# Reading a nanobody's interface with a hemolysin-type calcium-binding protein

The starting design is a 121-residue nanobody that sits against its target mainly through its CDR3 loop. The target is a hemolysin-type calcium-binding protein from Pseudomonadota, possibly a single domain of it.

Target: MGGNVDRITDFGVADDVILLDSRIFEGLVGEGVLSFGAFHKSSTGTAQDASDRIIYDTDGGTLSYDADGAGQTDAIRFARLDPGLRLTAEDFYIV

Starting nanobody: QVQLVESGGGLVQAGGSLRLSCAASGRTISTYNMGWFRQAPGKEREFVAVVSSDGRRTDYAHSVKGRFTISRDNAKNTVYLQMNSLKPEDTAVYYCAVAEGFSYFLLAIYWGQGTQVTVSS

The two are predicted to dock like this:
Amino acid sequence: MGGNVDRITDFGVADDVILLDSRIFEGLVGEGVLSFGAFHKSSTGTAQDASDRIIYDTDGGTLSYDADGAGQTDAIRFARLDPGLRLTAEDFYIV
Amino acid sequence: QVQLVESGGGLVQAGGSLRLSCAASGRTISTYNMGWFRQAPGKEREFVAVVSSDGRRTDYAHSVKGRFTISRDNAKNTVYLQMNSLKPEDTAVYYCAVAEGFSYFLLAIYWGQGTQVTVSS
């Protein structure tokens, strides 16, 4: 994570789902749809509180993972989507 | 453009077995991971199983481990889900999808229309 990231074009917010392996994303808790408190989006791509784990930068299109949400560890980019998508936590599933 | 068509669903007694098939057309699936998901009325769609493109690696939701087996036949462009020891809580519409592999995640896309599985007590 963090370097060159995969580019996903044409992500379908209504139907497509990103499956996140909890063994890789060790800060994600549980199995199932990502909790609302674990997902954050903003135009700057930064976490806002300690519960944030998956951050979407609406201007740049990047997805980042923040392992602790406390702001001490920088979020690490793992994918880039189109900017301006209406993503929600429901587009992510922890496996 | 890939089209996925699920089949093999039906009504079965608890403790019984069913085998679902997912026939792909328009594109070979031999280079893609493939998955099964399900959705019960009033619930969110949930992950069931995934199989790697060569068939050698599989993963399952905890609720189905030991009871369900995903497999594939790349020559027939088809994915299977063998469901044993079925329970009423397995009642759902079952969907097949491509689970495209990336460096750190899978992307589930190209969903089929689904096949109904109903498990009666």

Numbering runs sequentially along each chain, without an antibody scheme. All structures and effects here are computed, not measured in experiments.

In CDR3, L106 and A108 form backbone hydrogen bonds with target strand residues L19 and V17, while F105 lies against a hydrophobic patch. Framework residues F37, F47 and W111 reach target L19, Y93 and D15, respectively. Every substitution is in the nanobody, and each mutant is built from and compared with the baseline, the best design so far.

## F105M and L106I

Q: F105 contacts target I8, I18, F78 and A79, and L106 rests on target L19. Would F105M with L106I strengthen the predicted grip?

A: No, it weakens greatly, and no reliable placement emerges. Losing the ring or adding a branch near the paired backbone may spoil the fit.

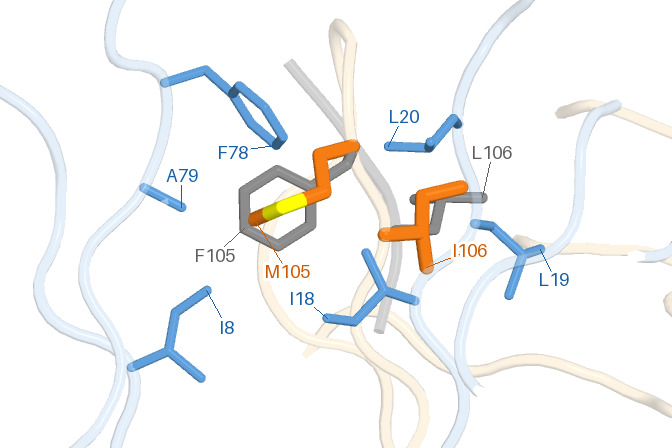
F105M and L106I near target I8, I18, L19 and F78, with old side chains gray, new ones orange and target residues blue. Only one of the repeated predictions is pictured each time, with dashes for its possible hydrogen bonds; a bond that most other predictions lack is treated as absent in the text.

## Y104H and I109K

Q: In CDR3, Y104 touches target M1 and F25, hydrogen-bonding to M1's backbone, and I109 touches target D16. Would Y104H with I109K disrupt predicted binding?

A: No, they enhance it, and this mutant becomes the baseline. H104 keeps both neighbours but loses the hydrogen bond. K109 adds a salt bridge to target D10, suggesting that positive charge suits this acidic loop.

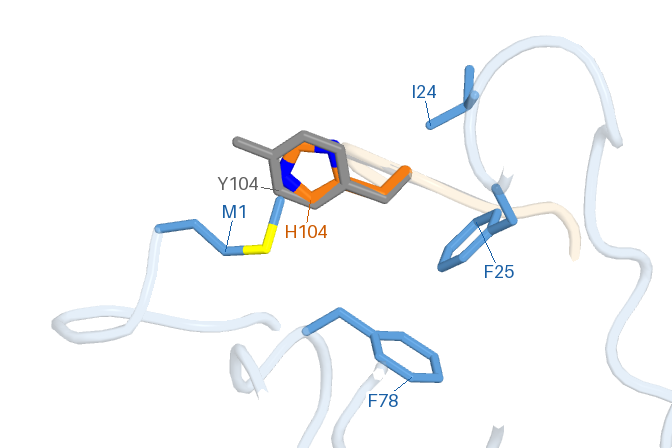
Y104H beside target M1, I24, F25 and F78.

## R56G and K109I

Q: R56, in CDR2, has no lasting target contact, while K109 pairs with target D10. With R56G and K109I, is predicted binding stronger or weaker?

A: Weaker. I109 still touches target D16 but cannot form the salt bridge, the likeliest cause. G56 stays clear of the target.

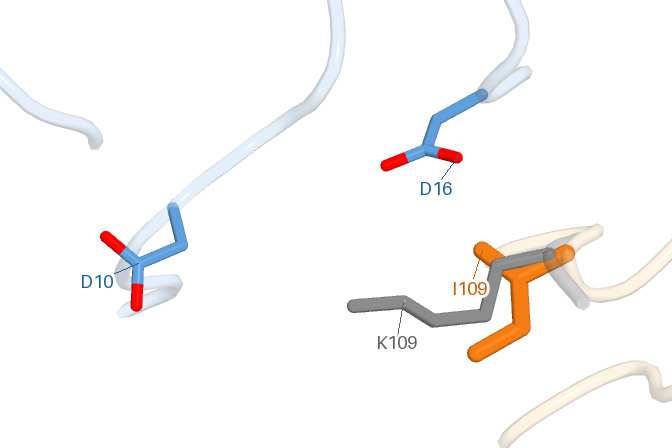
K109I beside target D10 and D16.

## F102Q, L107F and A108S

Q: In CDR3, F102 touches target D6 and I8, L107 touches target I8 and F11, and A108 pairs with target V17. Do F102Q, L107F and A108S tighten or loosen the modelled complex?

A: They loosen it greatly, leaving its arrangement uncertain. A lost ring at 102 or crowding at 107 or 108 could be responsible.

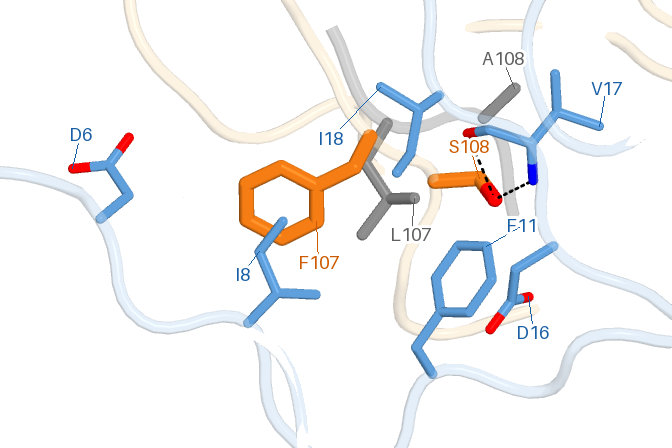
L107F and A108S near target I8, F11 and V17.

## M34A, A99I and G101K

Q: M34 in CDR1, and A99 and G101 in CDR3, make no consistent target contact. Is it true that M34A, A99I and G101K leave predicted binding unaffected?

A: No, it rises, and all three carry forward. Only I99 reaches the target, grazing L19. Nearby, S103 gains a hydrogen bond to target N4, and H104 leaves target F25 to bond with the backbone of target G2 and N4. The substitutions may act indirectly by reshaping the loop.

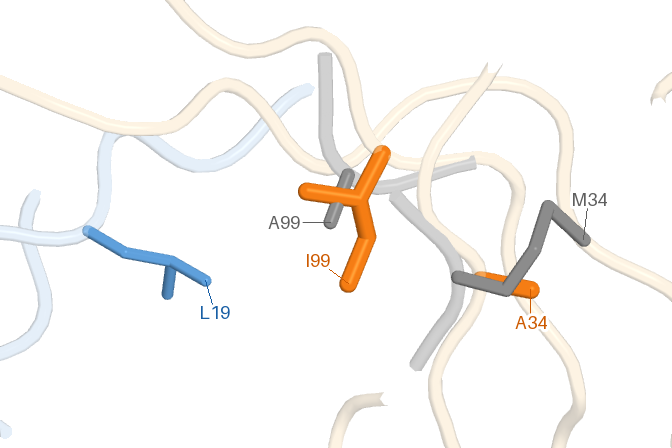
A99I and M34A, shown with target L19.

## F105E, L106I and Y110N

Q: F105 covers the hydrophobic patch and touches target D6, L106 meets target L19, and CDR3's Y110 has no regular contact. Would F105E, L106I and Y110N strengthen the predicted grip?

A: No, it is much weaker. I106 preserves the backbone pairing and N110 brushes target D16, but E105 brings negative charge into the patch, close to target D6. That mismatch probably matters, as may K109's loss of its salt bridges to target D10 and D16.

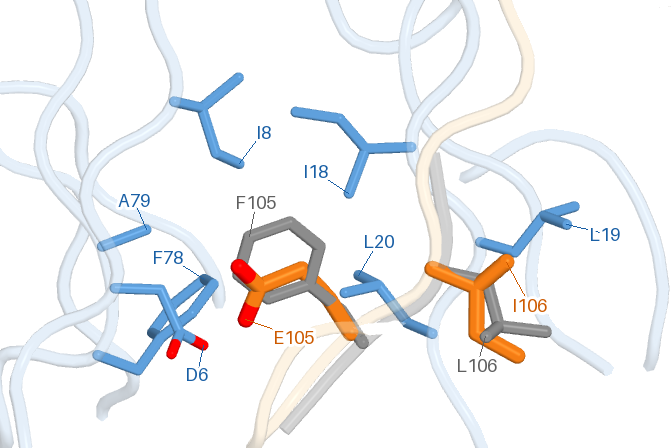
F105E and L106I near target D6, I8, I18, L19 and F78.

## F105Y and L106M

Q: F105 and L106 lie against the target's hydrophobic patch and L19. Would F105Y with L106M disrupt predicted binding?

A: Yes, severely. Both keep their partners, but S103 loses side-chain hydrogen bonds to target N4 and D6, and F102 leaves target I8. Even these conservative changes may displace the loop.

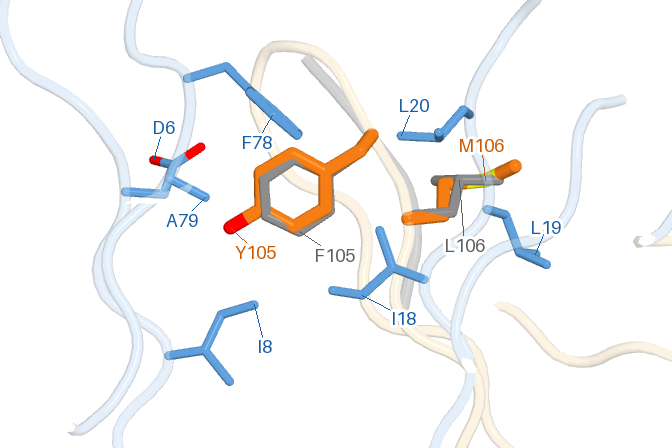
F105Y and L106M near target I8, I18, L19, F78 and A79.

## I99T, F102W and L106Y

Q: I99 grazes target L19, F102 touches target D6 and I8, and L106 pairs with L19. With I99T, F102W and L106Y, is predicted binding stronger or weaker?

A: Much weaker. Those contacts persist, but S103 and H104 lose hydrogen bonds to target N4, and H104 to target G2. The larger rings perhaps push this stretch out of position.

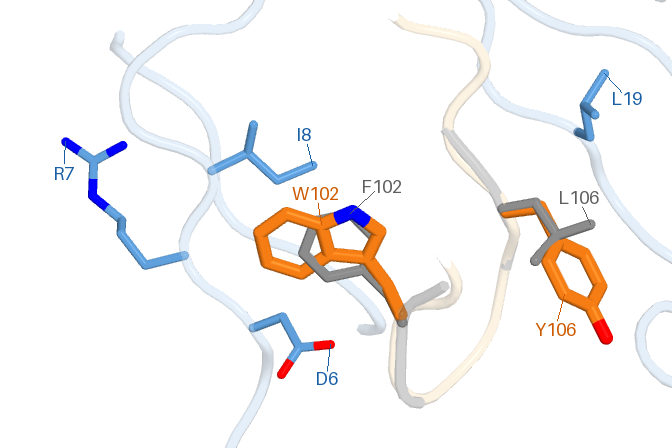
F102W and L106Y near target D6, R7, I8 and L19.

## R56G, F102Y and L107I

Q: R56 remains away from the target, F102 meets target D6 and I8, and L107 touches target I8, F11 and D16. Do R56G, F102Y and L107I tighten or loosen the modelled complex?

A: They tighten it, giving a new baseline. G56 makes no contact, Y102 keeps the same partners, and I107 additionally reaches target I18. Better hydrophobic fit may outweigh H104's lost bond to target N4 and the approach of nanobody E100 to like-charged target D10.

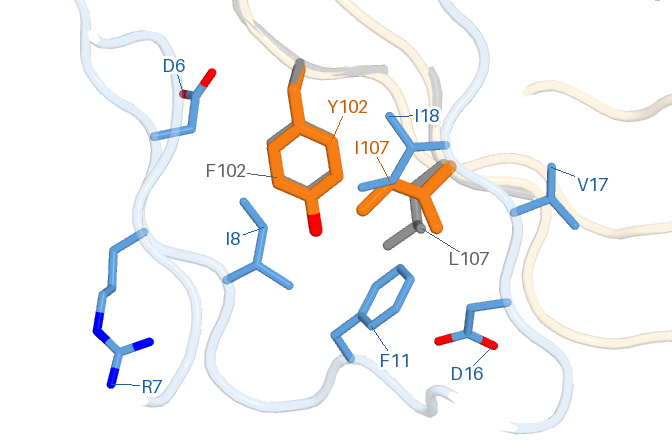
L107I and F102Y near target D6, I8, F11 and I18.

## Y102F, I107L and K109T

Q: Y102 touches target D6 and I8, I107 reaches target I8, F11, D16 and I18, and K109 bridges target D10 and D16. Is it true that Y102F, I107L and K109T leave predicted binding unaffected?

A: No, it drops. F102 keeps its partners, but L107 loses target I8 and I18, and T109 offers only a hydrogen bond to D16. Poorer packing and lost charge pairing probably both contribute.

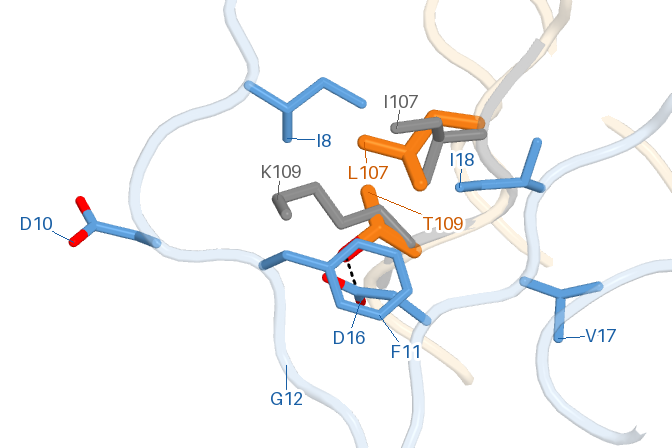
I107L and K109T near target I8, D10, D16 and I18.

## S103N, L106G and K109R

Q: S103 hydrogen-bonds to target N4 and D6, L106 rests on target L19, and K109 binds target D10 and D16. Would S103N, L106G and K109R strengthen the predicted grip?

A: No, it weakens sharply. R109 retains the salt bridges, though not the bond to D10's backbone. N103 and G106 keep only backbone hydrogen bonds, and I107 loses target I18. The missing side-chain contacts likely explain much of the decline.

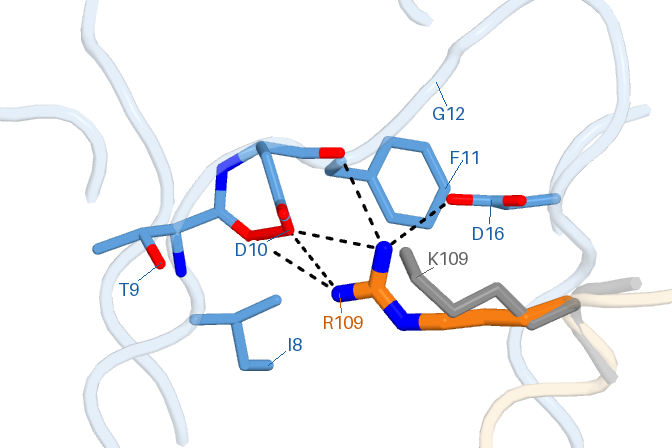
K109R beside target D10, F11 and D16.

## Y102G and I107L

Q: Y102 lies against target D6 and I8, and I107 against target I8, F11, D16 and I18. Would Y102G with I107L disrupt predicted binding?

A: Yes, severely. G102 only skims D6, and L107 loses D16 and I18. Since I107L also appears in an earlier, milder decline, removing the ring is the likelier main cause.

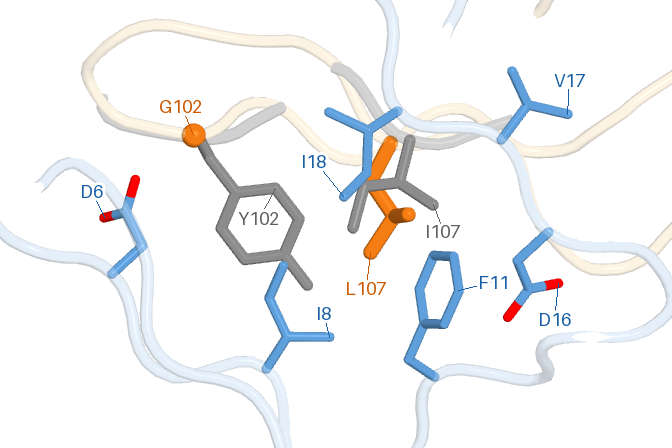
I107L and Y102G near target D6, I8, F11 and I18.

## F105P, L106D and K109P

Q: F105 covers the hydrophobic patch, L106 pairs with target L19, and K109 bridges target D10 and D16. With F105P, L106D and K109P, is predicted binding stronger or weaker?

A: Far weaker, with no dependable binding position. Prolines may distort the paired stretch, and aspartate is a poor match for L19.

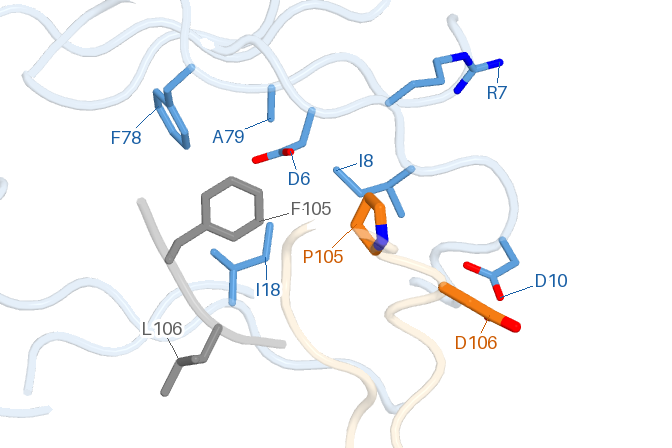
F105P and L106D, laid onto the baseline's pose, near target D6, I8, I18 and F78.

## H104Y, I107L and K109A

Q: H104 contacts target M1 and G2, I107 reaches target I8, F11, D16 and I18, and K109 binds target D10 and D16. Do H104Y, I107L and K109A tighten or loosen the modelled complex?

A: They loosen it. Y104 hydrogen-bonds to M1's backbone instead of G2's, L107 retains only F11, and A109 scarcely reaches D16. Reduced packing and missing salt bridges again seem likely causes.

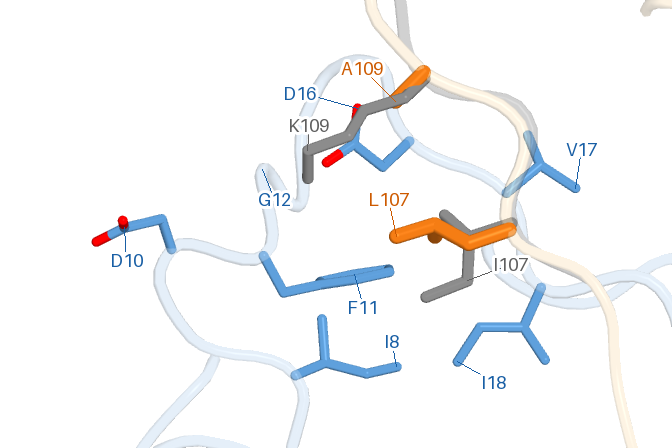
I107L and K109A near target I8, D10, F11 and D16.

## Y102L and A108N

Q: Y102 touches target D6 and I8, and A108 pairs with target V17's backbone. Is it true that Y102L and A108N leave predicted binding unaffected?

A: No, it falls steeply, and the complex cannot be placed reliably. Leucine may substitute poorly for the ring, or asparagine may crowd the strand.

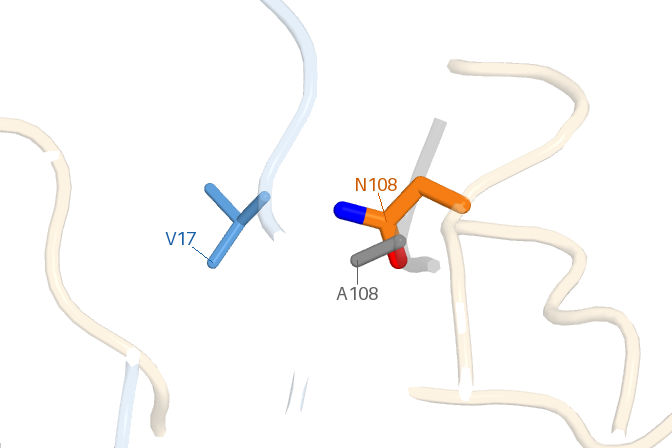
A108N beside target V17.

## Y102N and A108I

Q: Y102 rests on target D6 and I8, and A108 lies along target V17. Would Y102N with A108I strengthen the predicted grip?

A: No, it weakens greatly, again without a trustworthy pose. Position 108 may need a small residue, but every mutant there also removes the ring at 102, so the effects cannot be separated.

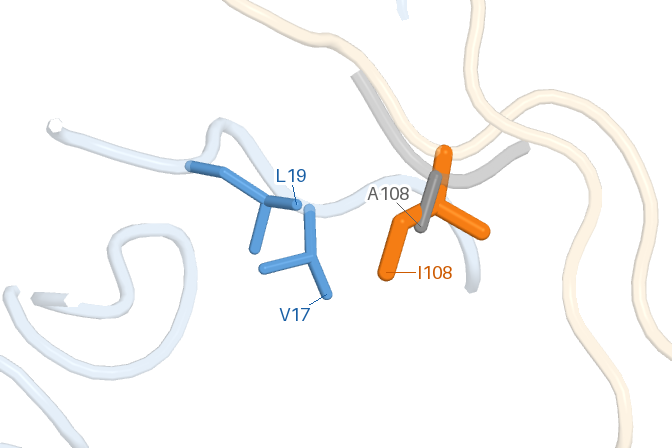
A108I beside target V17 and L19.

## What the target wants

The best design carries M34A, R56G, A99I, G101K, F102Y, Y104H, L107I and I109K. Its predicted binding is far better than the starting design's, and its interface is confidently modelled.

Final nanobody: QVQLVESGGGLVQAGGSLRLSCAASGRTISTYNAGWFRQAPGKEREFVAVVSSDGGRTDYAHSVKGRFTISRDNAKNTVYLQMNSLKPEDTAVYYCAVIEKYSHFLIAKYWGQGTQVTVSS

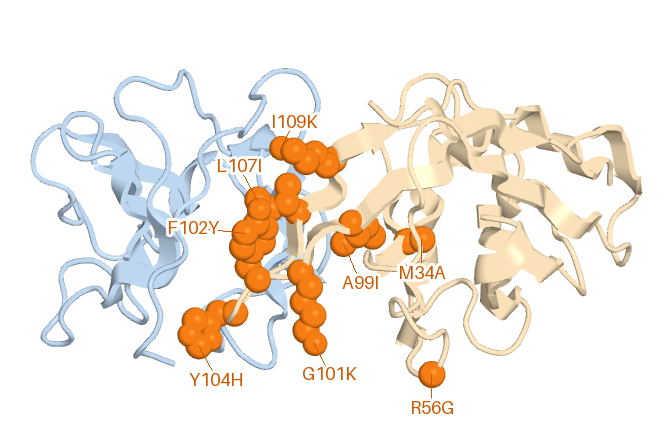
The final complex, with the target pale blue, the nanobody pale orange and side chains that differ from the start as orange spheres.

The predictions favor a CDR3 that pairs with target V17 and L19 through A108 and L106, with F105 and I107 covering the hydrophobic surface around target I8 and I18. They favor tyrosine or phenylalanine at 102, serine at 103 for target N4 and D6, histidine at 104 near the target's N-terminus, and lysine at 109 for target D10 and D16. Framework F37, F47 and W111 support the interface, and CDR2's D59 forms a salt bridge with target R23.

The predictions disfavor replacing F105 or L106, even conservatively, removing the ring at 102, enlarging A108 or dropping the positive charge at 109. Because substitutions always come in groups, these preferences for individual positions remain inferences.